The target is thrombopoietin from Otophysi, a group of bony fishes, and the sequence used here may be one domain of it.

Target sequence: MESNVTGDFMLSLGMDLNRVLVVVFSMVVSELSHVHTRPIDFVCDSEARRVMNKVKDLQEEKVICSGVDALPSSIQLPCISIHKATWERKSVQERRAEILLSLGTLAQDVRSARTLSQPGCGLTLLKRLEHSINNYLHVVRLLHVEGEQEGPAVERCLGQPSKDLGLVLKYFGLLLTGKLELLIAEMAKWC

Starting binder, 65 residues: MSKKEMLIEALEKIRDGNFAGAYQILQQIYGDDEENEGAVMYYFSQLIKLSDEELEALKEALKSQ

The predicted pose of the binder on its target:
Amino acid sequence: MESNVTGDFMLSLGMDLNRVLVVVFSMVVSELSHVHTRPIDFVCDSEARRVMNKVKDLQEEKVICSGVDALPSSIQLPCISIHKATWERKSVQERRAEILLSLGTLAQDVRSARTLSQPGCGLTLLKRLEHSINNYLHVVRLLHVEGEQEGPAVERCLGQPSKDLGLVLKYFGLLLTGKLELLIAEMAKWC
Amino acid sequence: MSKKEMLIEALEKIRDGNFAGAYQILQQIYGDDEENEGAVMYYFSQLIKLSDEELEALKEALKSQ
Repeated sequence: MESNVTGDFMLSLGMDLNRVLVVVFSMVVSELSHVHTRPIDFVCDSEARRVMNKVKDLQEEKVICSGVDALPSSIQLPCISIHKATWERKSVQERRAEILLSLGTLAQDVRSARTLSQPGCGLTLLKRLEHSINNYLHVVRLLHVEGEQEGPAVERCLGQPSKDLGLVLKYFGLLLTGKLELLIAEMAKWC
Repeated sequence: MSKKEMLIEALEKIRDGNFAGAYQILQQIYGDDEENEGAVMYYFSQLIKLSDEELEALKEALKSQ
């Protein structure tokens, strides 16, 4: 490989690294506080959201990993009833609560499957999936919705249990693109 | 328990795909109150966009400080 390509890449890193170093230096020296400017909200930062979606990466890792198709325990698939009009009639709070319930169920079932898994690429893949689900749980909990009450009972929709990791990844992806991105699009009207 | 050591740990969690764990470390550095939530989210958003190569370069720069 030509060293010119490597040198250009390192040059780009150097420029970005200088800005990152300024941010990191501020963090280390406790120059906290504050930026007069507004925080970058996850809702308005489509690049951050794109980076968080690891579904394609996990699907590619699954293809390379032989013997991971059948999970040691069932994972309840998220309910992906995508009647858009019904979804849009729910409040932002109801939509957030429904997404949290779906992610929480996935996280619990993936954790159970991980603890039953033998060492190998399948275990590594389940750990990465569990991290991805927990990342979304964390971020969705941070979404600021007015009237933060979980007042309305979230209608429980139970998907089919599955031991097929390919289906689990597909339905996790649909939960992200079909429900979460629609909620965020509604919230992003203020960006 | 220096802020540098904590930040290095947060970068390692990001490389492992554990963004939630990295966010928690940033909260420990800056506090979890409303006044600091914007800074925590800003640093989090910048750090998760880094490539693996950029993360490693940043870790090495922090270790040499």

All structures and binding outcomes below are computed, not measured, and only experiments could confirm them.

The first design makes two swaps in the starting binder, which serves as the template: Leu26Phe in helix 2 and Leu58Met in helix 4. In the template, Leu26 only grazes the target's Met27, while Leu58 rests against the target's Leu21 and Val24. The predicted interface is likely much worse than the template's, so the starting binder remains the template. Phe26 finds no lasting contact, and Met58 moves over to the target's Val23. The modelled pose shifts, and the binder's Tyr42 and Tyr43 both lose Val23. That loss of aromatic packing may be part of the cost, but the pair of swaps can't be separated.

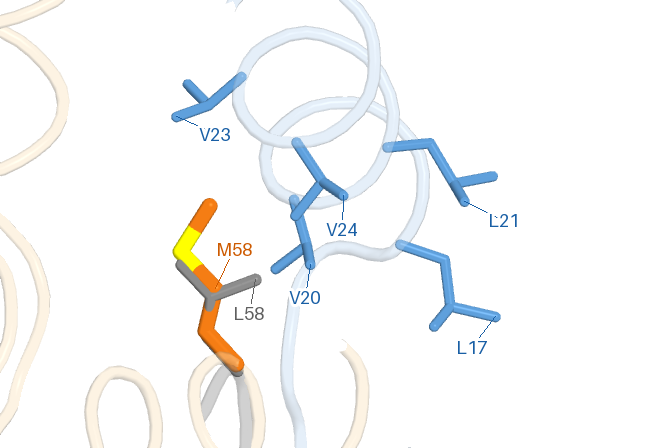
Close-up of Leu58Met, with the old side chain in gray, the new one in orange and the target's Leu17, Val20, Leu21, Val23 and Val24 in blue. The close-ups each come from a single predicted structure, whose polar contacts are dashed; the text counts only contacts that most of the models share.

The next design changes three helix 3 residues: Gly38Asn, Tyr43Lys and Ser45Asn. In the template, Tyr43 lies against the target's Val23 and Met27. Gly38 makes slight contact with the target's Pro39, and Ser45 with Ile40 and Asp45. If these swaps were made, binding would probably be compromised, so the template is unchanged. Lys43 still touches Met27 and hydrogen-bonds to its backbone, but it no longer reaches Val23. Asn38 rests on Pro39 and Asn45 on the target's Ala48. A plausible reason is that a charged, flexible lysine covers a greasy patch less well than a tyrosine ring, though the pose also shifts and three swaps are mixed together.

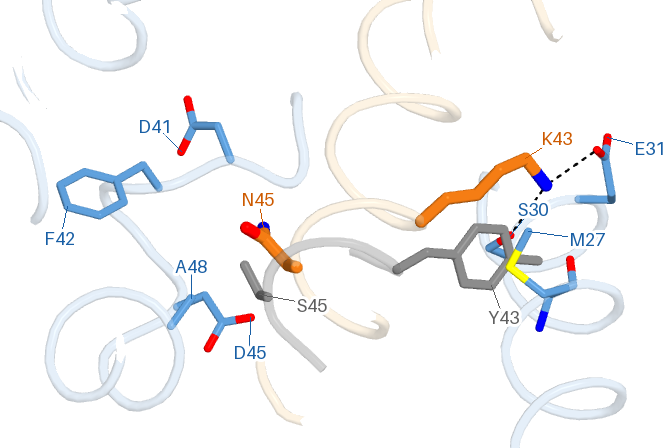
Close-up of Tyr43Lys and Ser45Asn, with the target's Met27, Ser30, Glu31, Asp41, Phe42, Asp45 and Ala48.

Now come Tyr23Ile and Tyr30Phe in helix 2, with Leu62Val in helix 4. Tyr23 packs against the target's His138 and Leu142. Tyr30 touches Met27 and Leu32, and its side chain hydrogen-bonds to the backbone of Met27. Leu62 has no steady contact. In summary, a large setback is predicted, and the starting binder stays the template. Ile23 keeps His138 but loses Leu142, Phe30 keeps only Met27, and Val62 just brushes the target's Val28. The pose shifts as well. Replacing the flat ring at position 23 with a smaller aliphatic side chain is a likely contributor, but the design doesn't isolate it.

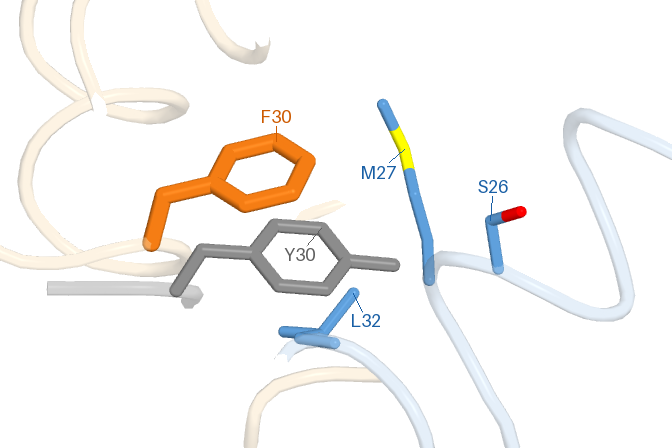
Close-up of Tyr30Phe, with the target's Ser26, Met27 and Leu32.

The following design pairs Asp32Thr, in a loop, with Glu53Lys in helix 4. Neither original residue has a steady contact with the target. I'd call this pair neutral for predicted binding: it comes out about level with the template, which is kept. Neither new side chain finds the target either, which fits the small effect. Tyr43 does lose Val23 and Leu50 loses the target's Val20 in the model, yet the prediction hardly moves.

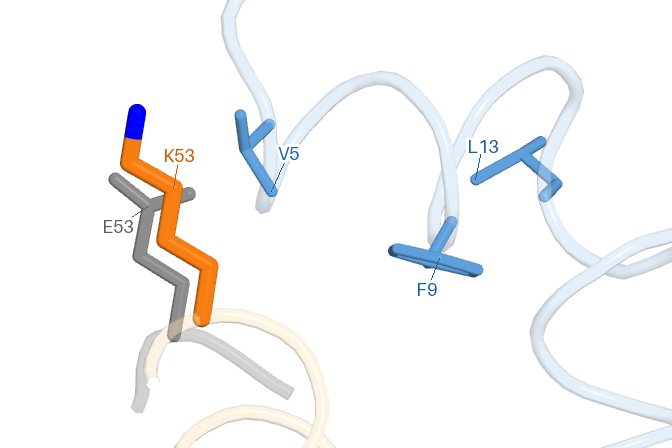
Close-up of Glu53Lys, with the target's Val5, Phe9 and Leu13.

Two helix 3 swaps are next, Asn36Leu and Lys49Val. Asn36 has no steady contact. Lys49 forms a salt bridge with the target's Asp45 and lies along Glu47 and Ala48. Our calculations indicate that the pair strongly disfavors complex formation, so the template stands. The model can't place this variant reliably, so no new contacts can be read from it. Valine has no charge with which to answer Asp45, and that is a reasonable suspect, although Asn36Leu came along too.

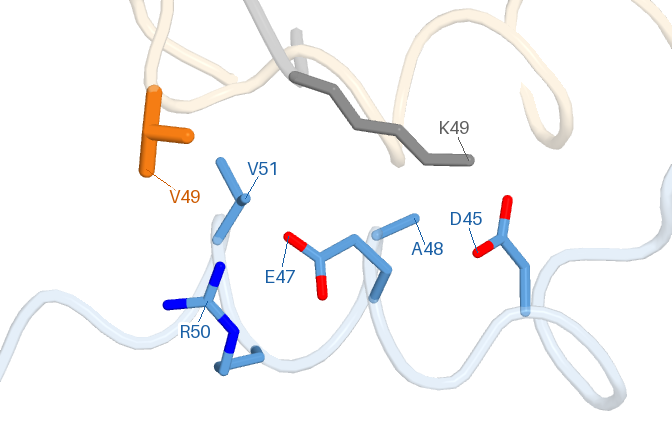
Close-up of Lys49Val, laid onto the earlier design's pose, with the target's Asp45, Glu47, Ala48, Arg50 and Val51.

Next, Met6Leu in helix 1 joins Leu50Phe, which sits in the loop between helices 3 and 4. Met6 has no steady contact, while Leu50 packs on the target's Val20. The predicted interface is likely better than the template's, so both swaps are carried forward. Phe50 now reaches the target's Arg19 and Val23. The pose shifts, and Tyr43 gains a side-chain hydrogen bond to the backbone of Ser26, while Tyr42 and Tyr43 give up Val23. The larger aromatic surface at position 50 probably helps, since Leu6 still touches nothing on the target, but the two swaps weren't tested apart.

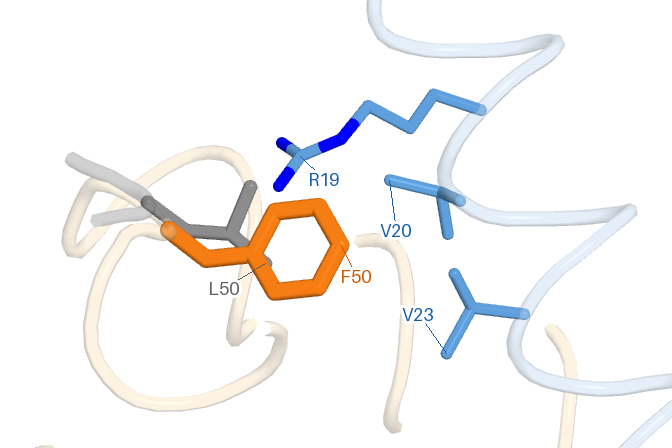
Close-up of Leu50Phe, with the target's Arg19, Val20 and Val23.

On this new template, a design combines Lys3Val in helix 1, Phe19Ile in helix 2 and Ala61Met in helix 4. Lys3 hydrogen-bonds to the target's Ser30 and to the backbone of Met27 and Val28, and also packs on Val28. Phe19 covers Val51, Met52, Lys54 and Asn135, and its backbone hydrogen-bonds to Asn135. Ala61 has no steady contact. If these swaps were made, binding would probably be badly compromised, and the template is kept. Val3 touches nothing steadily. Ile19 holds on to Asn135 alone, while Met61 gains the target's Thr6 and Val24. The gain at 61 evidently doesn't make up for the polar and aromatic contacts lost at 3 and 19, though their shares are unknown.

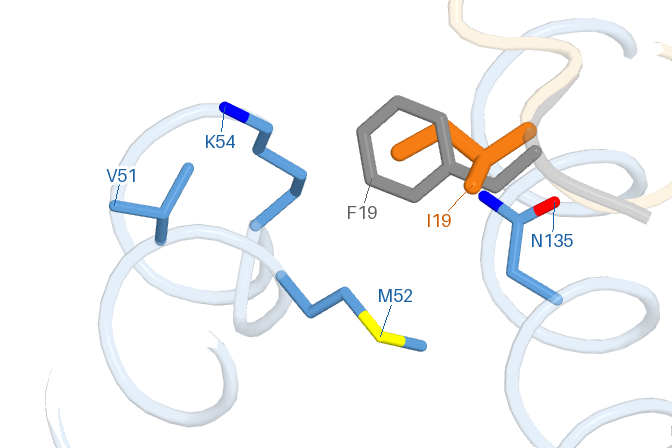
Close-up of Phe19Ile, with the target's Val51, Met52, Lys54 and Asn135.

The next three swaps are Phe19Met and Leu26Ala in helix 2 and Tyr43Leu in helix 3. Phe19 has the contacts just described, and Leu26 barely meets Met27. Tyr43 packs on the target's Ser26, Met27 and Leu32 and hydrogen-bonds to the backbone of Ser26. In summary, the prediction is a large setback, and the template holds. Met19 keeps Met52 and Asn135, including the backbone hydrogen bond. Ala26 touches nothing steadily, and Leu43 packs only on Val28. Leucine has neither the ring nor the hydroxyl of tyrosine, which may explain part of the loss.

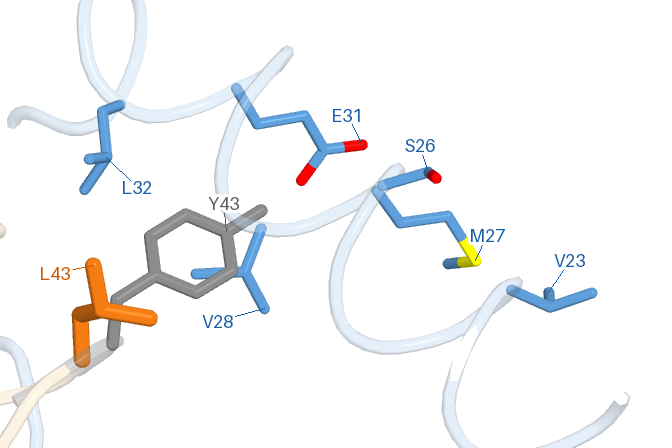
Close-up of Tyr43Leu, with the target's Val23, Ser26, Met27, Val28, Glu31 and Leu32.

Tyr23Phe in helix 2 is then combined with Glu53Phe and Ala57Glu in helix 4. Tyr23 packs on His138 and Leu142, Glu53 has no steady contact, and Ala57 lightly touches the target's Met10 and Val20. I'd call this combination a clear loser for predicted binding, so it isn't carried forward. Phe23 keeps both of its neighbors, Phe53 finds none, and Glu57 packs on the target's Leu17. The preserved contacts at 23 make the helix 4 swaps likelier culprits; a charged glutamate beside a leucine is a poor match.

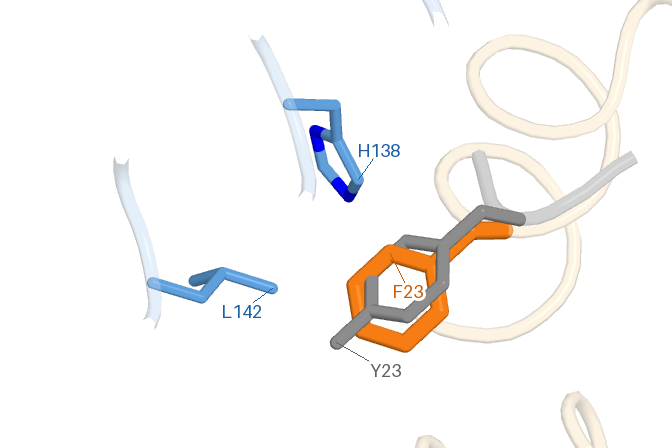
Close-up of Tyr23Phe, with the target's His138 and Leu142.

Helix 3 then takes Glu37Ser, Leu47Val and Ile48Ala together. Glu37 hydrogen-bonds to the target's His144, Leu47 packs on Met27, and Ile48 sits on Ala48 and Val51. Our calculations indicate that this trio strongly disfavors complex formation, and the template is unchanged. The model offers no dependable placement, so the new contacts are unknown. All three side chains become smaller, and lost packing is a fair guess, but no single swap can be blamed.

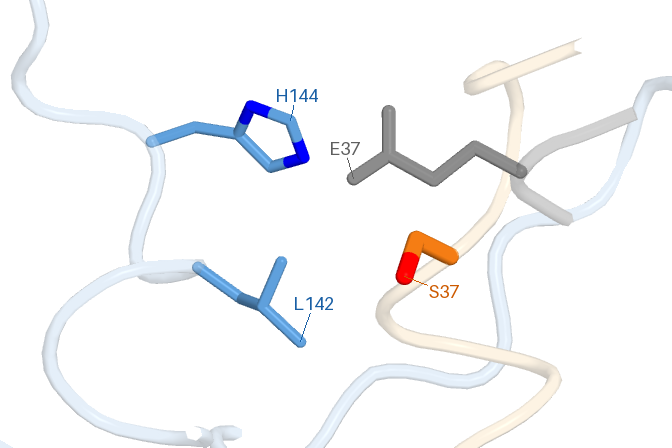
Close-up of Glu37Ser, laid onto the earlier design's pose, with the target's Leu142 and His144.

Another trio is Ala20Lys in helix 2 with Glu37Arg and Tyr43Phe in helix 3. Ala20 touches His138, and its backbone hydrogen-bonds to Asn135. Glu37 bonds to His144, and Tyr43 has its contacts with Ser26, Met27 and Leu32. The predicted interface is likely much worse than the template's, which therefore stays. Lys20 keeps the old contacts but brings its positive charge close to the target's Arg141. Arg37 has no steady contact, and Phe43 retains only Leu32. Repulsion at 20 and the missing hydroxyl at 43 could both matter; the design can't weigh them.

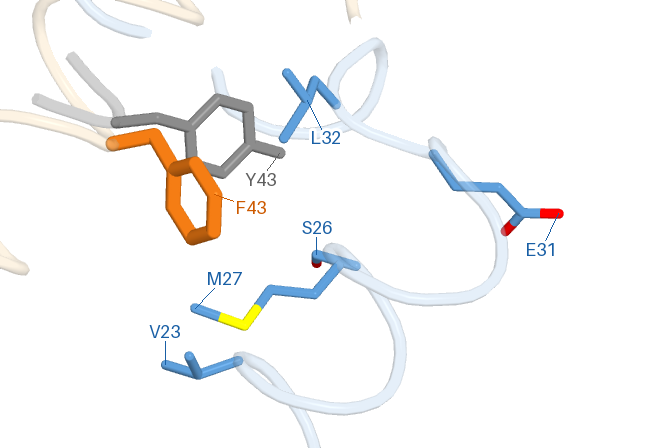
Close-up of Tyr43Phe, with the target's Val23, Ser26, Met27, Glu31 and Leu32.

Phe44Trp in helix 3 now joins Leu58Ala and Ala61Ile in helix 4. Phe44 packs on the target's Val139 and Leu58 on Val20, while Ala61 has no steady contact. If these swaps were made, binding would probably be improved, so all three enter the template. Trp44 keeps Val139 and adds Met52. Ala58 only grazes Val20 and Val24, but Ile61 packs on Leu21 and Val24. Elsewhere, the binder's Gln46 gains Val23 and Glu54 gains Val20. The added greasy surface at 44 and 61 plausibly outweighs what is trimmed at 58, though the three gains are not separable.

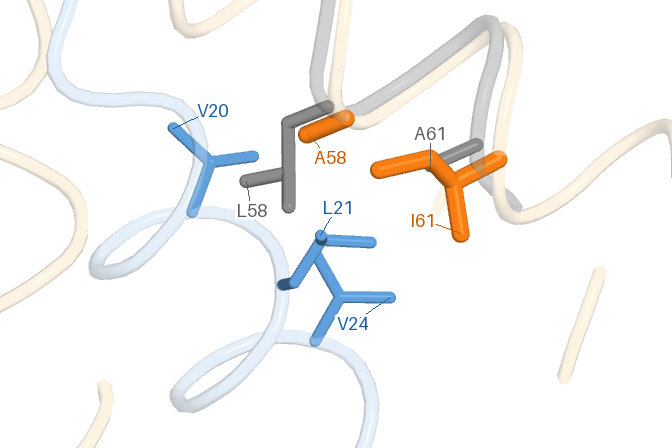
Close-up of Ala61Ile and Leu58Ala, with the target's Val20, Leu21 and Val24.

With those five swaps in the template, the next design tries Leu47Ile and Ile48Pro in helix 3. Leu47 packs on Met27 and Ile48 on Ala48. In summary, a large setback is predicted, and the template is kept. Ile47 turns to Val22 and Val23, and Pro48 barely meets Val51. The pose shifts, and Lys3 loses its contacts with Met27 and Val28. Proline tends to disrupt a helix, which likely contributes here.

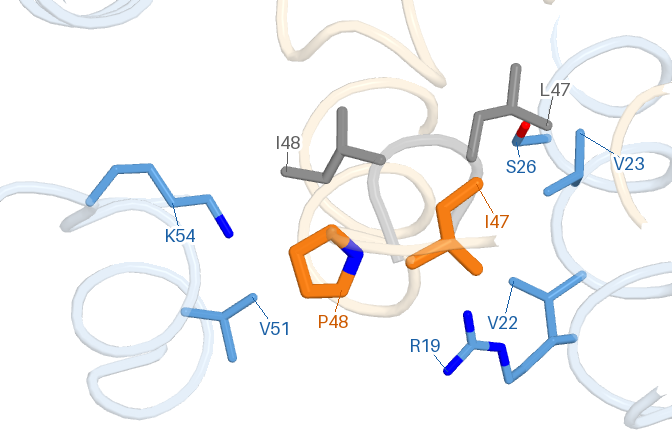
Close-up of Leu47Ile and Ile48Pro, with the old binder laid onto the new pose and the target's Arg19, Val22, Val23, Ser26, Val51 and Lys54.

Met41Phe and Tyr42Lys, also in helix 3, come next. Met41 lightly touches Leu142, and Tyr42 packs on the target's His36. I'd call the pair neutral for predicted binding; it about matches the template, which remains. Phe41 settles on Thr37, Arg38, Pro39 and Phe42 of the target, and Lys42 on Thr37. Tyr43 loses a hydrogen bond to Ser26. Perhaps the gains and losses cancel, but the contacts don't settle it.

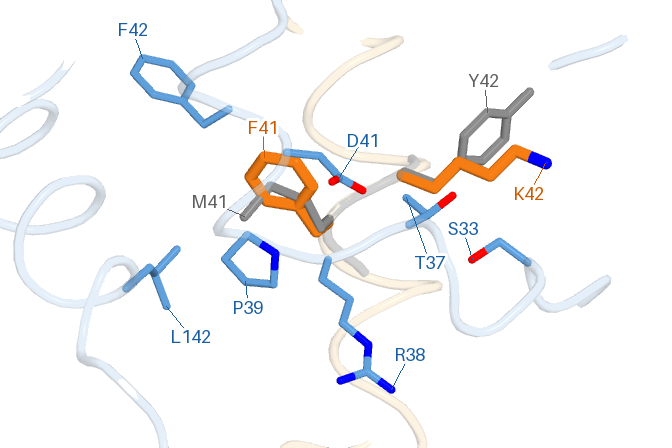
Close-up of Met41Phe and Tyr42Lys, with the target's Ser33, Thr37, Arg38, Pro39, Asp41, Phe42 and Leu142.

Tyr23Phe and Tyr30Phe, both in helix 2, each remove one hydroxyl. Tyr23 packs on His138 and Leu142; Tyr30 packs on Met27 and hydrogen-bonds to its backbone. Our calculations indicate that the pair is neutral toward complex formation, so the template is unchanged. Phe23 keeps both neighbors, and Phe30 keeps Met27 without the hydrogen bond. The rings seem to matter more than the hydroxyls at these two positions.

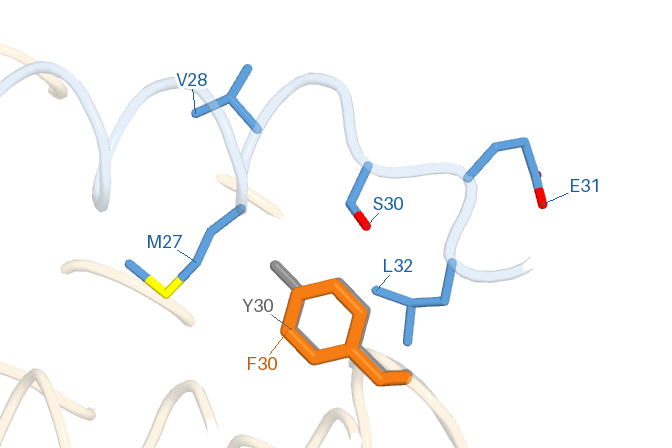
Close-up of Tyr30Phe, with the target's Met27, Val28, Ser30, Glu31 and Leu32.

A further design has Tyr23Leu in helix 2 with Met41Thr and Tyr42Gln in helix 3. Tyr23 again covers His138 and Leu142, Met41 just reaches Leu142, and Tyr42 rests on His36. The predicted interface is likely much worse than the template's, and the template stays. With no reliable placement, there are no new contacts to interpret. Losing the ring at 23 is a reasonable suspect, but it isn't isolated.

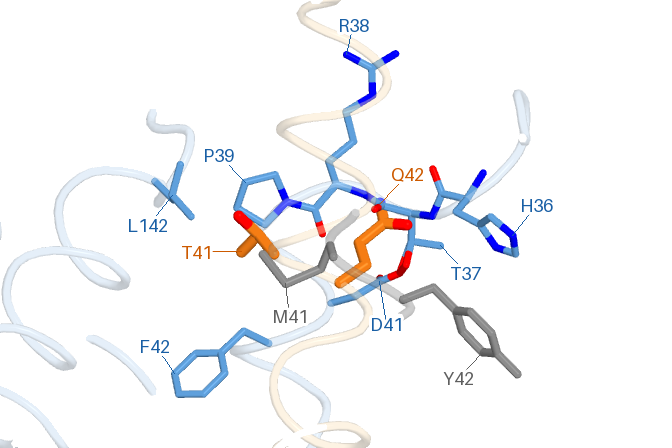
Close-up of Tyr42Gln and Met41Thr, laid onto the earlier design's pose, with the target's His36, Thr37, Arg38, Pro39, Asp41, Phe42 and Leu142.

Glu37Pro and Lys49Tyr in helix 3 are now combined with Ala57Ile in helix 4. Glu37 barely touches Leu142, Lys49 pairs with Asp45 and packs on Glu47 and Ala48, and Ala57 packs on the target's Met15. If these swaps were made, binding would probably be badly compromised, so none is kept. Pro37 has no steady contact. Tyr49 packs on Ile40, Glu47, Ala48 and Val51 and hydrogen-bonds to the backbone of Ala48, while Ile57 adds Leu17. More contact at 49 doesn't rescue the design; the lost charge pair with Asp45 may be one reason.

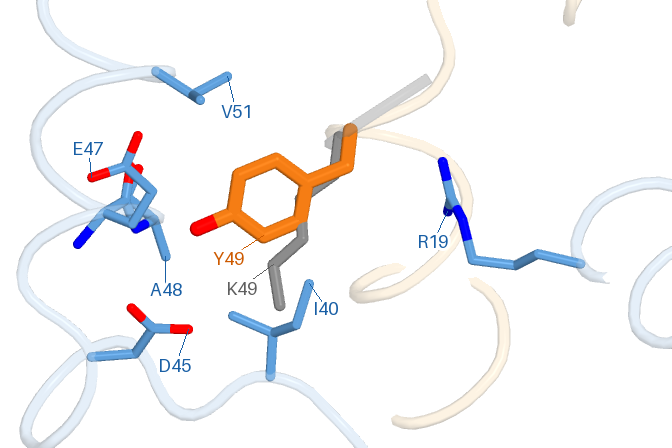
Close-up of Lys49Tyr, with the target's Arg19, Ile40, Asp45, Glu47, Ala48 and Val51.

Asn18Thr, in the loop before helix 2, is paired with Ala39Ser in helix 3. Asn18 packs on the target's His131, and Ala39 lightly touches His36. In summary, a setback is predicted, and the template holds. Thr18 still packs on His131, Ser39 loses its slight contact, and Tyr43 loses a hydrogen bond to Ser26. These small changes don't clearly explain the result.

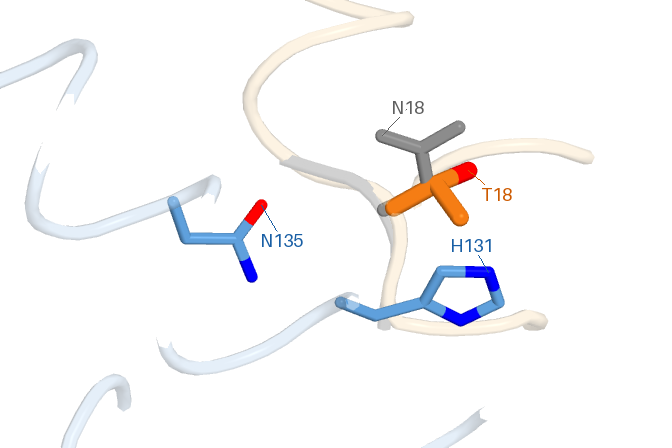
Close-up of Asn18Thr, with the target's His131 and Asn135.

The best design overall is therefore the starting binder with Met6Leu, Leu50Phe, Phe44Trp, Leu58Ala and Ala61Ile, predicted to bind better than the start.

Best binder: MSKKELLIEALEKIRDGNFAGAYQILQQIYGDDEENEGAVMYYWSQLIKFSDEELEAAKEILKSQ

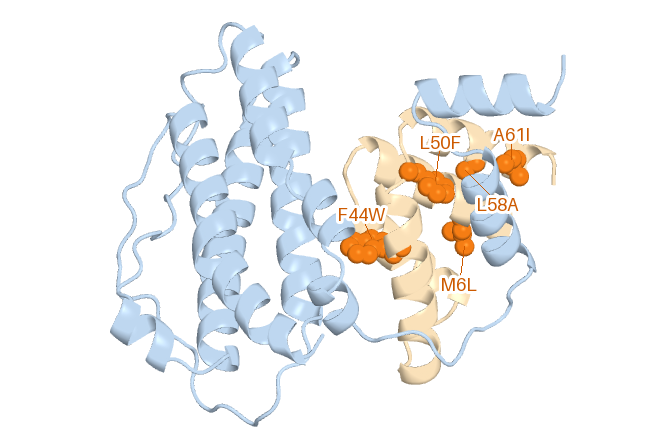
The whole final complex, with the target in pale blue, the binder in pale orange and the side chains that differ from the start as orange spheres.

What does this target want from a binder? The predictions favor aromatic rings at 19, 23, 30 and 43. Phe19 covers Met52 and Lys54, and both aliphatic replacements fall in poor designs. Positions 23 and 30 accept phenylalanine together, whereas isoleucine or leucine at 23 appears only in much weaker designs. At 43, keep tyrosine: lysine, leucine and phenylalanine all accompany losses, though never alone.

Charge matters at the edges. Lysine at 49 faces Asp45, and neither valine nor tyrosine proves a good stand-in within its combination. Lysine at 3 reaches Met27, Val28 and Ser30. Avoid adding positive charge at 20, near Arg141.

Over the greasy surface around Arg19 to Val24, the predictions favor phenylalanine at 50 and isoleucine at 61 with a small alanine at 58; tryptophan at 44 suits Met52 and Val139. Keep leucine at 47 and isoleucine at 48, and keep proline out of helix 3. Leave 57 as alanine, since glutamate and isoleucine both appear in poor designs. Positions 41 and 42 look more forgiving, at least toward phenylalanine and lysine together. Because most swaps were tested in groups, these are leads to test singly, not settled rules.